Substitutions in a minibinder against a bacterial Fido domain-containing protein

The target is a bacterial Fido domain-containing protein, with the sequence: MTDDQKIQIKELCYVNWLITKKFGGDAGVRDLKSLKNIVSLPGGGSLTCFQGERLSNRKDLYSQLGWFTYYIVDGEPFNGKNRTVALMMLIWVLKFYRLEFEVENMADFVNTLDTLKQGNSDISLWLSNNCR

The starting minibinder has the sequence: MKFSELRKEYDKVQEEILEDIIEYLRKLFSKNNSEIGEGFVEIFRSWVKFRKKIGEKLLEKEE

Structure prediction before any mutation:
Amino acid sequence: MTDDQKIQIKELCYVNWLITKKFGGDAGVRDLKSLKNIVSLPGGGSLTCFQGERLSNRKDLYSQLGWFTYYIVDGEPFNGKNRTVALMMLIWVLKFYRLEFEVENMADFVNTLDTLKQGNSDISLWLSNNCR
Amino acid sequence: MKFSELRKEYDKVQEEILEDIIEYLRKLFSKNNSEIGEGFVEIFRSWVKFRKKIGEKLLEKEE
Repeated sequence: MTDDQKIQIKELCYVNWLITKKFGGDAGVRDLKSLKNIVSLPGGGSLTCFQGERLSNRKDLYSQLGWFTYYIVDGEPFNGKNRTVALMMLIWVLKFYRLEFEVENMADFVNTLDTLKQGNSDISLWLSNNCR
Repeated sequence: MKFSELRKEYDKVQEEILEDIIEYLRKLFSKNNSEIGEGFVEIFRSWVKFRKKIGEKLLEKEE
């Protein structure tokens, strides 16, 4: 595991801790292998690093965000609040690229992630239709 | 190239992103869920502080 991937894991764990401290739930890693797999994806959990600026187009960005989001929600690397971690990472990365999504209620977006049964393509399409 | 100058630019970008996120969250939660919105604001602020600490350690390591 690279130094960047180790930092990405620390970031994800810290964000999960912050969320549970503020909103309740059980902090901590449920599945370390799942977490390692997530940070190993292209773009991983560190699209917020300056390396994420090297993505050549919006479709590549949405595709990588889609896979990242799907693997956090489906893989459940943390004991709780996995969807909220995914959402916060999405907001950060989108704002880094000067984008935002038009969902007025964050809970509705998280529930939308729960109903997506397909892999990356459904989440990526949702992002392309809802981000401006 | 100076690490202290690179660090200042990185911190500036993160602060700009943080301010944009704060405005977005306050707008998103403005009517009915302002306490939840402020909770997320506090989390993003703490996350940026964490990133600054990581950057400080990386700078010290390179020196």

All structures are modeled, and the binding outcomes are computed estimates that no experiment has tested.

Round 1 applies F40N+F50R to the starting design, the initial reference. In the binder's second helix, F40 lies against target F23, T84, M88 and M106, and F50 against target K10, E11 and Y14. Predicted binding is far weaker. The binder cannot be placed reliably, plausibly because two polar side chains replace rings that covered nonpolar surface.

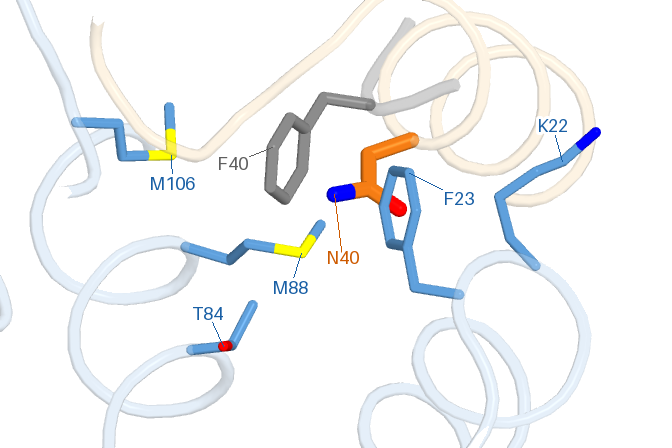
F40N is overlaid on the earlier pose near target F23, T84, M88 and M106, with the old side chain gray, the new one orange and target residues blue. Each close-up shows one of several predicted models, with close polar atoms joined by dashes; the text goes by what most predictions agree on, which may be fewer bonds.

Round 2 tests L25I+F40L, pairing another change at F40 with one at first-helix L25, which grazes target I91. The score is essentially unchanged. Binder I25 stays marginal, while L40 keeps target F23 and M88, suggesting that a smaller hydrophobic side chain can serve here. Neither substitution is kept.

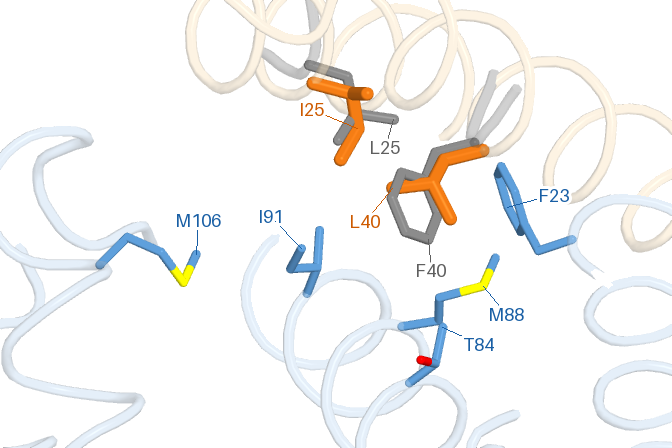
L25I+F40L is shown with target F23, M88 and I91.

In round 3, I17Y+S46V alters I17, which touches target W92, K95 and F96, and S46, which touches target L18. The variant is predicted to bind worse. Although V46 adds target Y14, Y17 loses target K95, and binder F40 loses target M88 and M106. The larger side chains may shift how the helices sit.

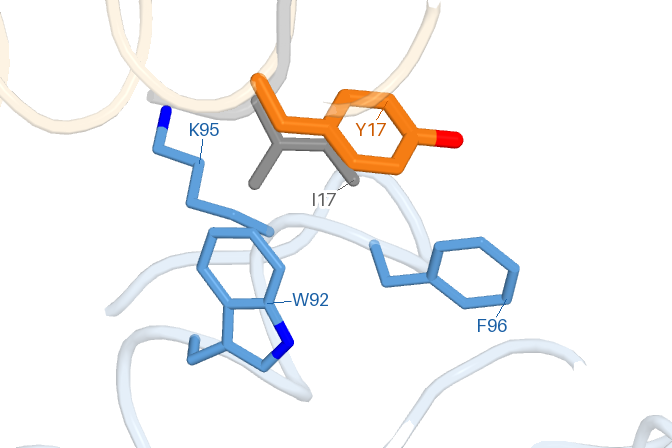
I17Y is shown with target W92, K95 and F96.

Round 4 introduces F29V+R51F. Binder F29 rests on target M106, while R51 forms a salt bridge with target E11 and lies against target W92. The result is far inferior by the score. V29 hardly reaches target M106, and F51 touches target E11 and C49 without pairing charges. Either loss could contribute.

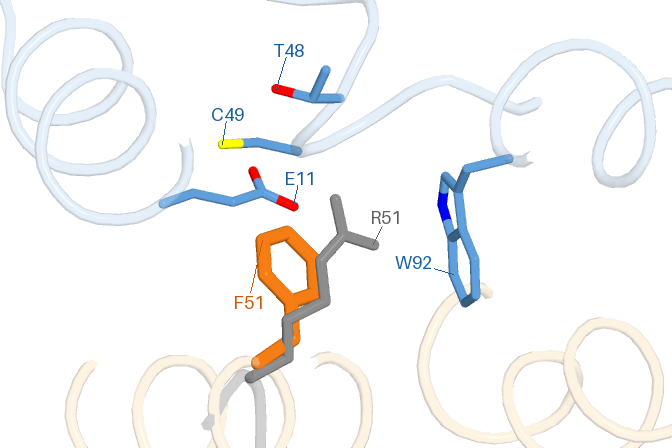
R51F is shown with target E11, C49 and W92.

Round 5 makes I21F+Y24K in the first helix. I21 contacts target I91, W92 and K95; Y24 contacts target I91, K95 and E100 and hydrogen-bonds to the target's F101 backbone. The pair is expected to reduce affinity sharply. K24 keeps the hydrogen bond and pairs with target E100 but gives up the ring's packing. F21 keeps the same partners, yet its bulk may displace the second helix, where F40, F44 and W47 each lose contact area.

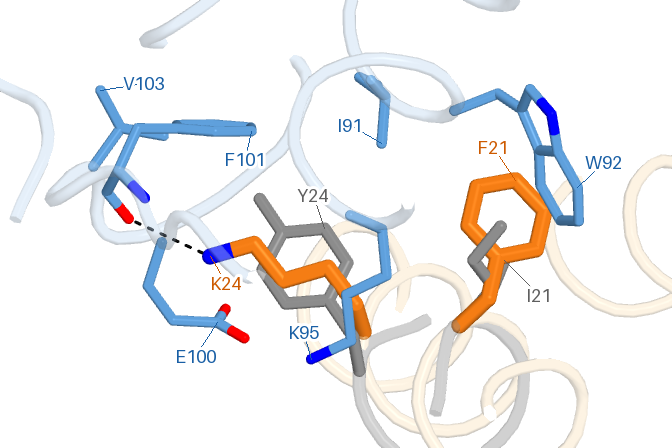
I21F+Y24K is shown with target I91, W92, K95, E100 and F101.

Round 6 combines F50L+E62K. Binder F50 meets target K10, E11 and Y14, whereas E62, near the C-terminus, has no lasting contact. Predicted binding is stronger, and this variant becomes the reference. L50 retains target E11 and Y14, and K62 only brushes target Q51. Elsewhere, binder D20 gains a salt bridge to target R98, and binder L59 reaches target F50. A small repositioning may explain the gain, but neither substitution can be credited alone.

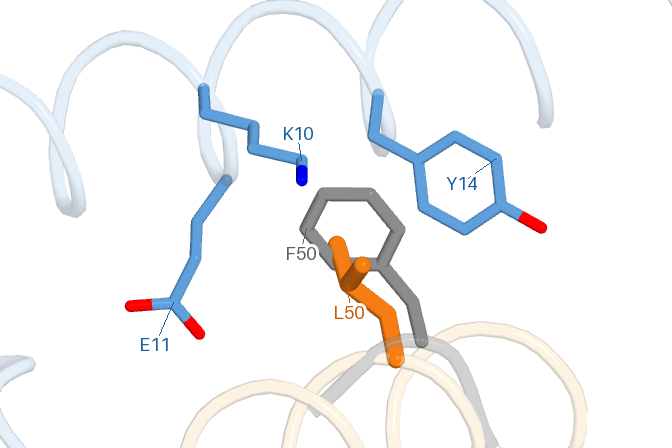
Binder F50L is shown with target K10, E11 and Y14.

In round 7, E42K+L50F reverses the charge that pairs with target K22 and restores the ring beside target E11 and Y14. This design is inferior by the score. Binder F50 regains target K10, but K42 has no stable partner and binder L59 leaves target F50. The lost salt bridge and the returning bulk are both plausible causes.

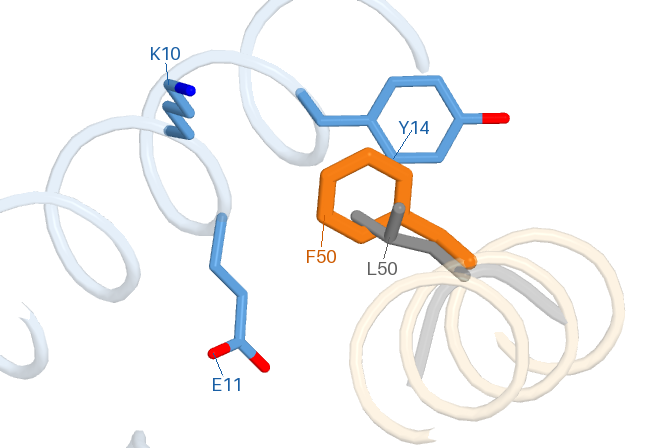
Binder L50F is shown with target K10, E11 and Y14.

Round 8 tests E16R+D20R, replacing two first-helix acids that both pair with target R98. Predicted binding is about level, and the reference stays. Both arginines sit near the positive charge of target R98, but R20 lies along target K95 and R98 and hydrogen-bonds to the backbone of the former, which may offset the repulsion.

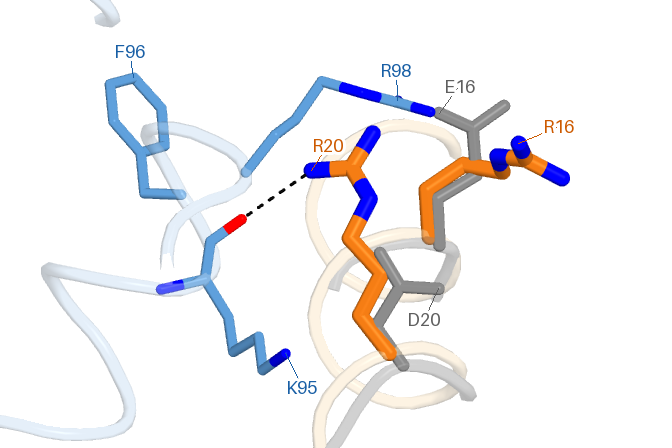
E16R+D20R is shown with target K95, F96 and R98.

Round 9 applies I21V+W47F. I21 sits on target I91, W92 and K95; W47 covers target V15, M88, M89 and W92 and hydrogen-bonds to target E11. The score hardly moves, and the pair is not adopted. V21 keeps the same neighbors, while F47 loses the hydrogen bond and target M88 but retains most of the packing. Both sites appear to tolerate somewhat smaller nonpolar residues.

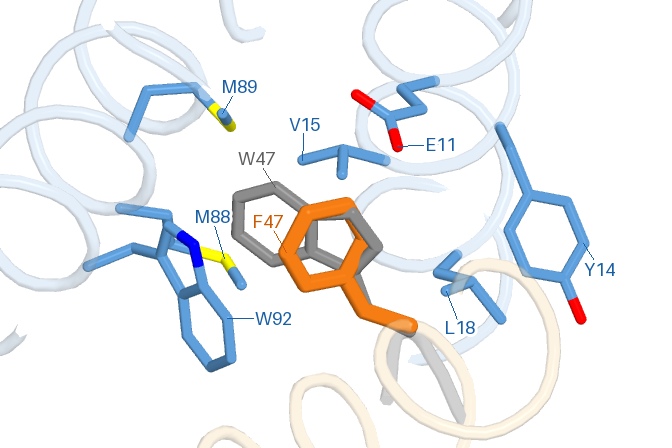
W47F is shown with target E11, V15, M88, M89 and W92.

Round 10 introduces F40I+R51I. F40 touches target F23, T84 and M88, while R51 pairs with target E11, rests on target W92 and hydrogen-bonds to the target's T48 backbone. The variant is predicted to bind much worse. I40 keeps target F23 and M88, but I51 touches only target C49, and binder W47 and L50 also disengage from target E11. Since leucine is tolerated at position 40, position 51 is the likelier cause, though isoleucine's different branching could matter.

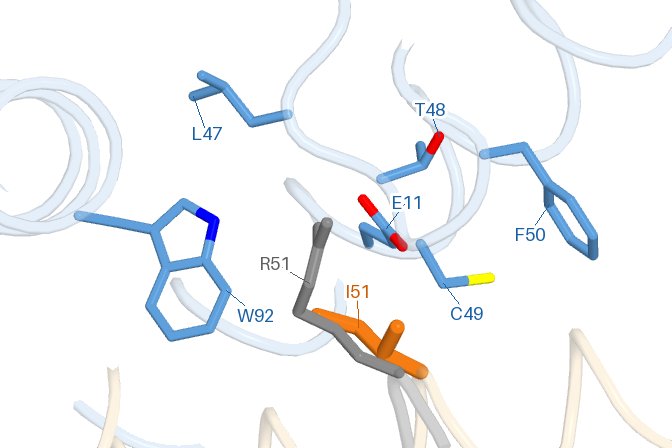
R51I is shown with target E11, T48, C49 and W92.

In round 11, I17L+F40K changes I17, which adjoins target W92, K95 and F96, and F40, on target F23, T84 and M88. A large reduction in affinity is expected. No dependable binding arrangement emerges. Placing a charge in the nonpolar site of binder F40 probably costs more than exchanging isoleucine for leucine, but the two effects are not separated.

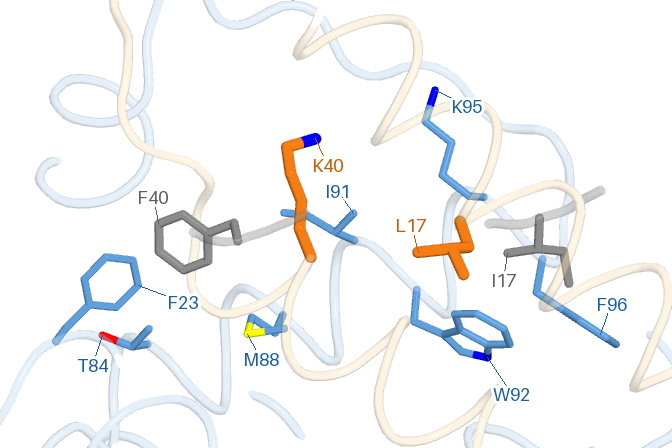
I17L+F40K is overlaid on the earlier pose near target F23, M88, W92 and F96.

Round 12 makes D20Y+V48M, where D20 pairs with target R98 and V48 touches target W92. Predicted binding is weaker. Y20 trades the salt bridge for packing against target K95 and a hydrogen bond to target E100, and M48 still meets target W92. These contacts do not clearly explain the decline.

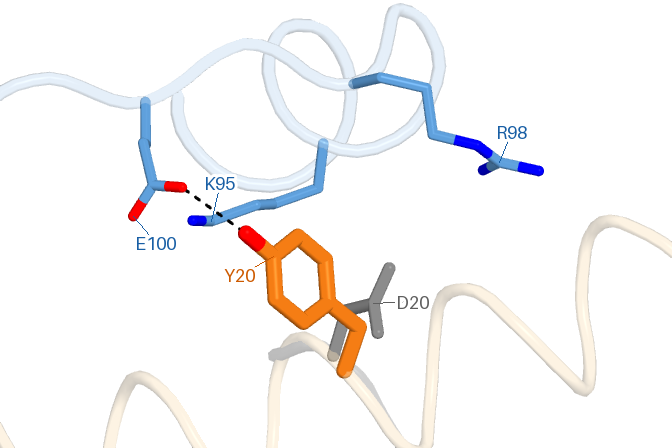
D20Y is shown with target K95, R98 and E100.

Round 13 tests Q14P+I21Y. Both original residues contact target W92, and I21 also meets target I91 and K95. By the score, the variant is greatly inferior. Its position on the target is uncertain. Proline may disrupt the first helix, and tyrosine may crowd a site that accepts isoleucine or valine.

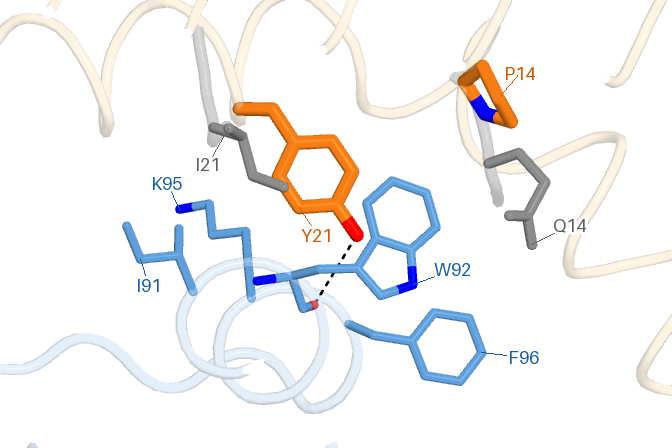
Q14P+I21Y is shown with target I91, W92, K95 and F96.

In round 14, Y24L+F44M replaces two rings: Y24, against target I91, K95 and F101, and F44, against target M88, I91 and W92. Expected affinity is much the same, so the reference is retained. L24 preserves the tyrosine's packing, unlike the earlier lysine, while M44 keeps only target M88. New contacts, including binder K27 on target V103, may compensate.

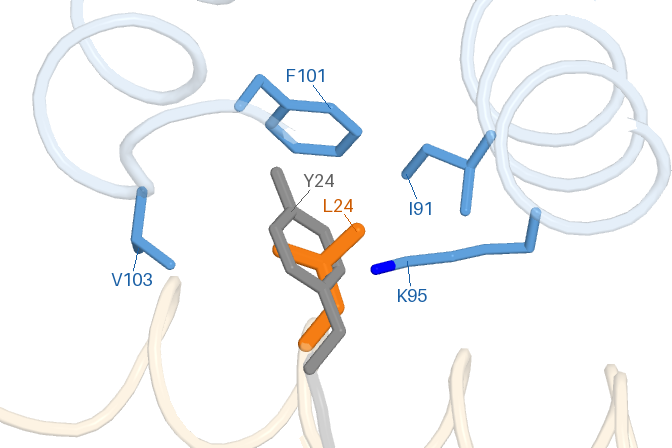
Y24L is shown with target I91, K95, F101 and V103.

Round 15 applies E42K+R51M to the residues that form salt bridges with target K22 and E11, respectively. The design is predicted to bind far worse. K42 now faces a like charge, and M51 touches target E11 and W92 without balancing the acid. Binder W47 also loses its hydrogen bond to target E11. Packing alone seems insufficient at position 51, although K42 may share the blame.

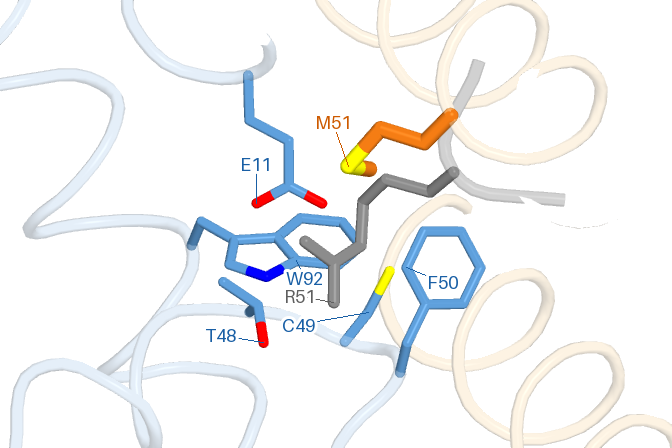
R51M is shown with target E11, T48 and W92.

Round 16 introduces D20S+R51K. D20 pairs with target R98, and R51 engages target E11, W92 and the T48 backbone. The variant is superior by the score and becomes the reference. K51 preserves these interactions, and S20 hydrogen-bonds to target K95, although the bridges from binder positions 16 and 20 to target R98 disappear. Keeping the positive charge likely avoids the earlier penalties at position 51, but the contacts leave the source of the gain unclear.

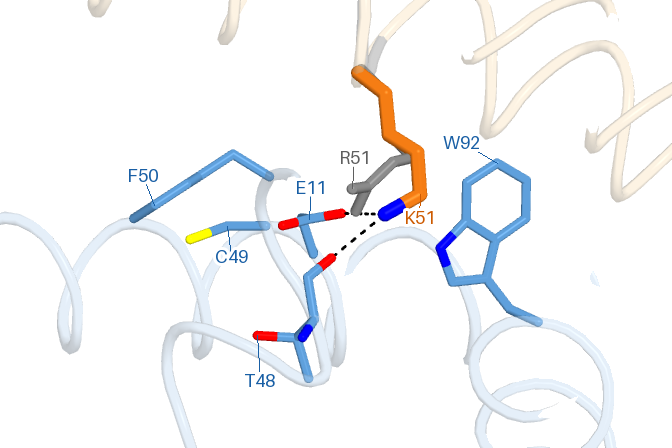
R51K is shown with target E11, T48 and W92.

Round 17 makes I43K+F44N in the middle of the interface. I43 nestles among target L18, I19, K22, F23 and M88, and F44 lies on target M88, I91 and W92. Predicted binding is much weaker. The modeled complex has no reliable arrangement, probably because burying a charge and an amide against this largely hydrophobic surface is costly.

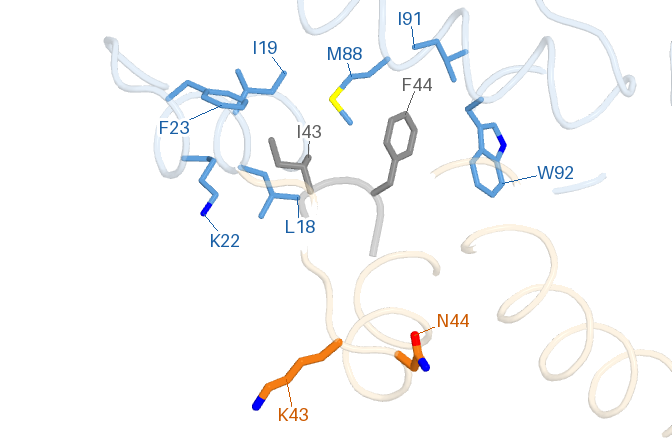
I43K+F44N is overlaid on the earlier pose near target L18, F23, M88 and W92.

Round 18 tests R7L+V13E at two first-helix positions without persistent target contacts. The score shows no clear change, and neither is carried forward. L7 remains uninvolved, while E13 pairs with target R54 and touches target F96. A salt bridge at the rim may gain little over interaction with water.

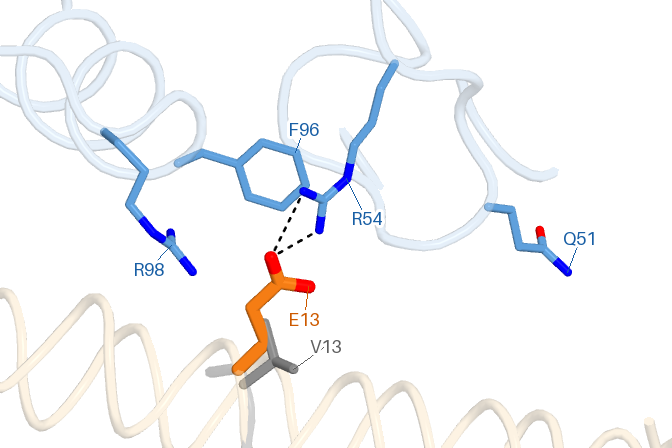
V13E is shown with target R54 and F96.

In round 19, V13E+I17T again changes the uninvolved V13, together with I17, which lies on target W92, K95 and F96. The variant is predicted to bind about as well as the reference, which stands. E13 again reaches target R54 and F96. T17 keeps the isoleucine's neighbors and hydrogen-bonds to target R98, perhaps making up for its smaller nonpolar surface.

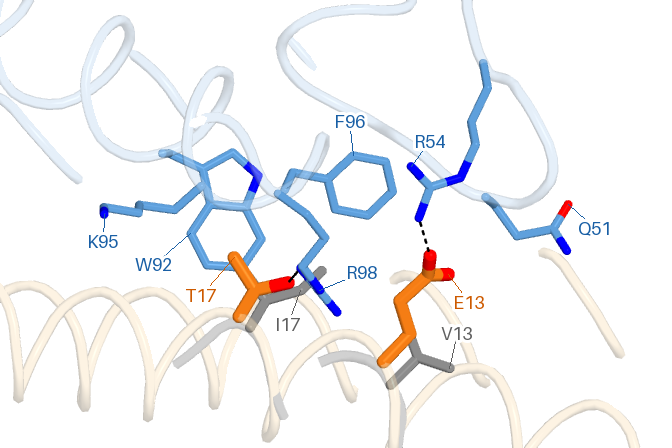
V13E+I17T is shown with target R54, W92, K95, F96 and R98.

The best design overall comes from round 16, carries D20S+F50L+R51K+E62K, and is predicted to bind better than the start, with a confidently modeled interface: MKFSELRKEYDKVQEEILESIIEYLRKLFSKNNSEIGEGFVEIFRSWVKLKKKIGEKLLEKKE

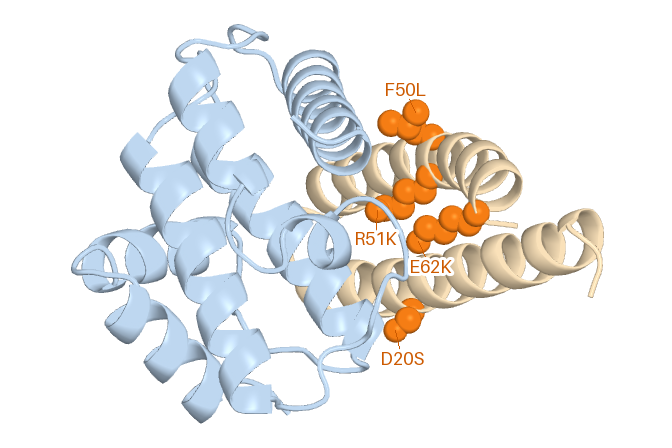
The final complex shows the target in pale blue and the binder in pale orange, with side chains that differ from the start as orange spheres.

The predictions favor a binder with a continuous hydrophobic face. Binder positions 17, 21 and 24 cover the target's I91, W92, K95 and F96 region, while positions 40, 43, 44 and 47 cover target V15, L18, F23, M88 and W92. Smaller residues such as T17, V21, L24, L40, M44 and F47 are tolerated in the pairs tested, without evident benefit. Beside this face, the predictions favor a positive side chain at binder position 51 for target E11, and an acid at position 42 for target K22. Leucine at 50, serine at 20 and lysine at 62 belong to the favored design, although their separate contributions are unknown, and extra salt bridges at the rim appear to add little. With the caution that every substitution is tested alongside another, the changes to avoid are charged or strongly polar residues at 40, 43 and 44, aromatic bulk at 21, proline within the first helix, and loss of the charge pairs at 42 and 51.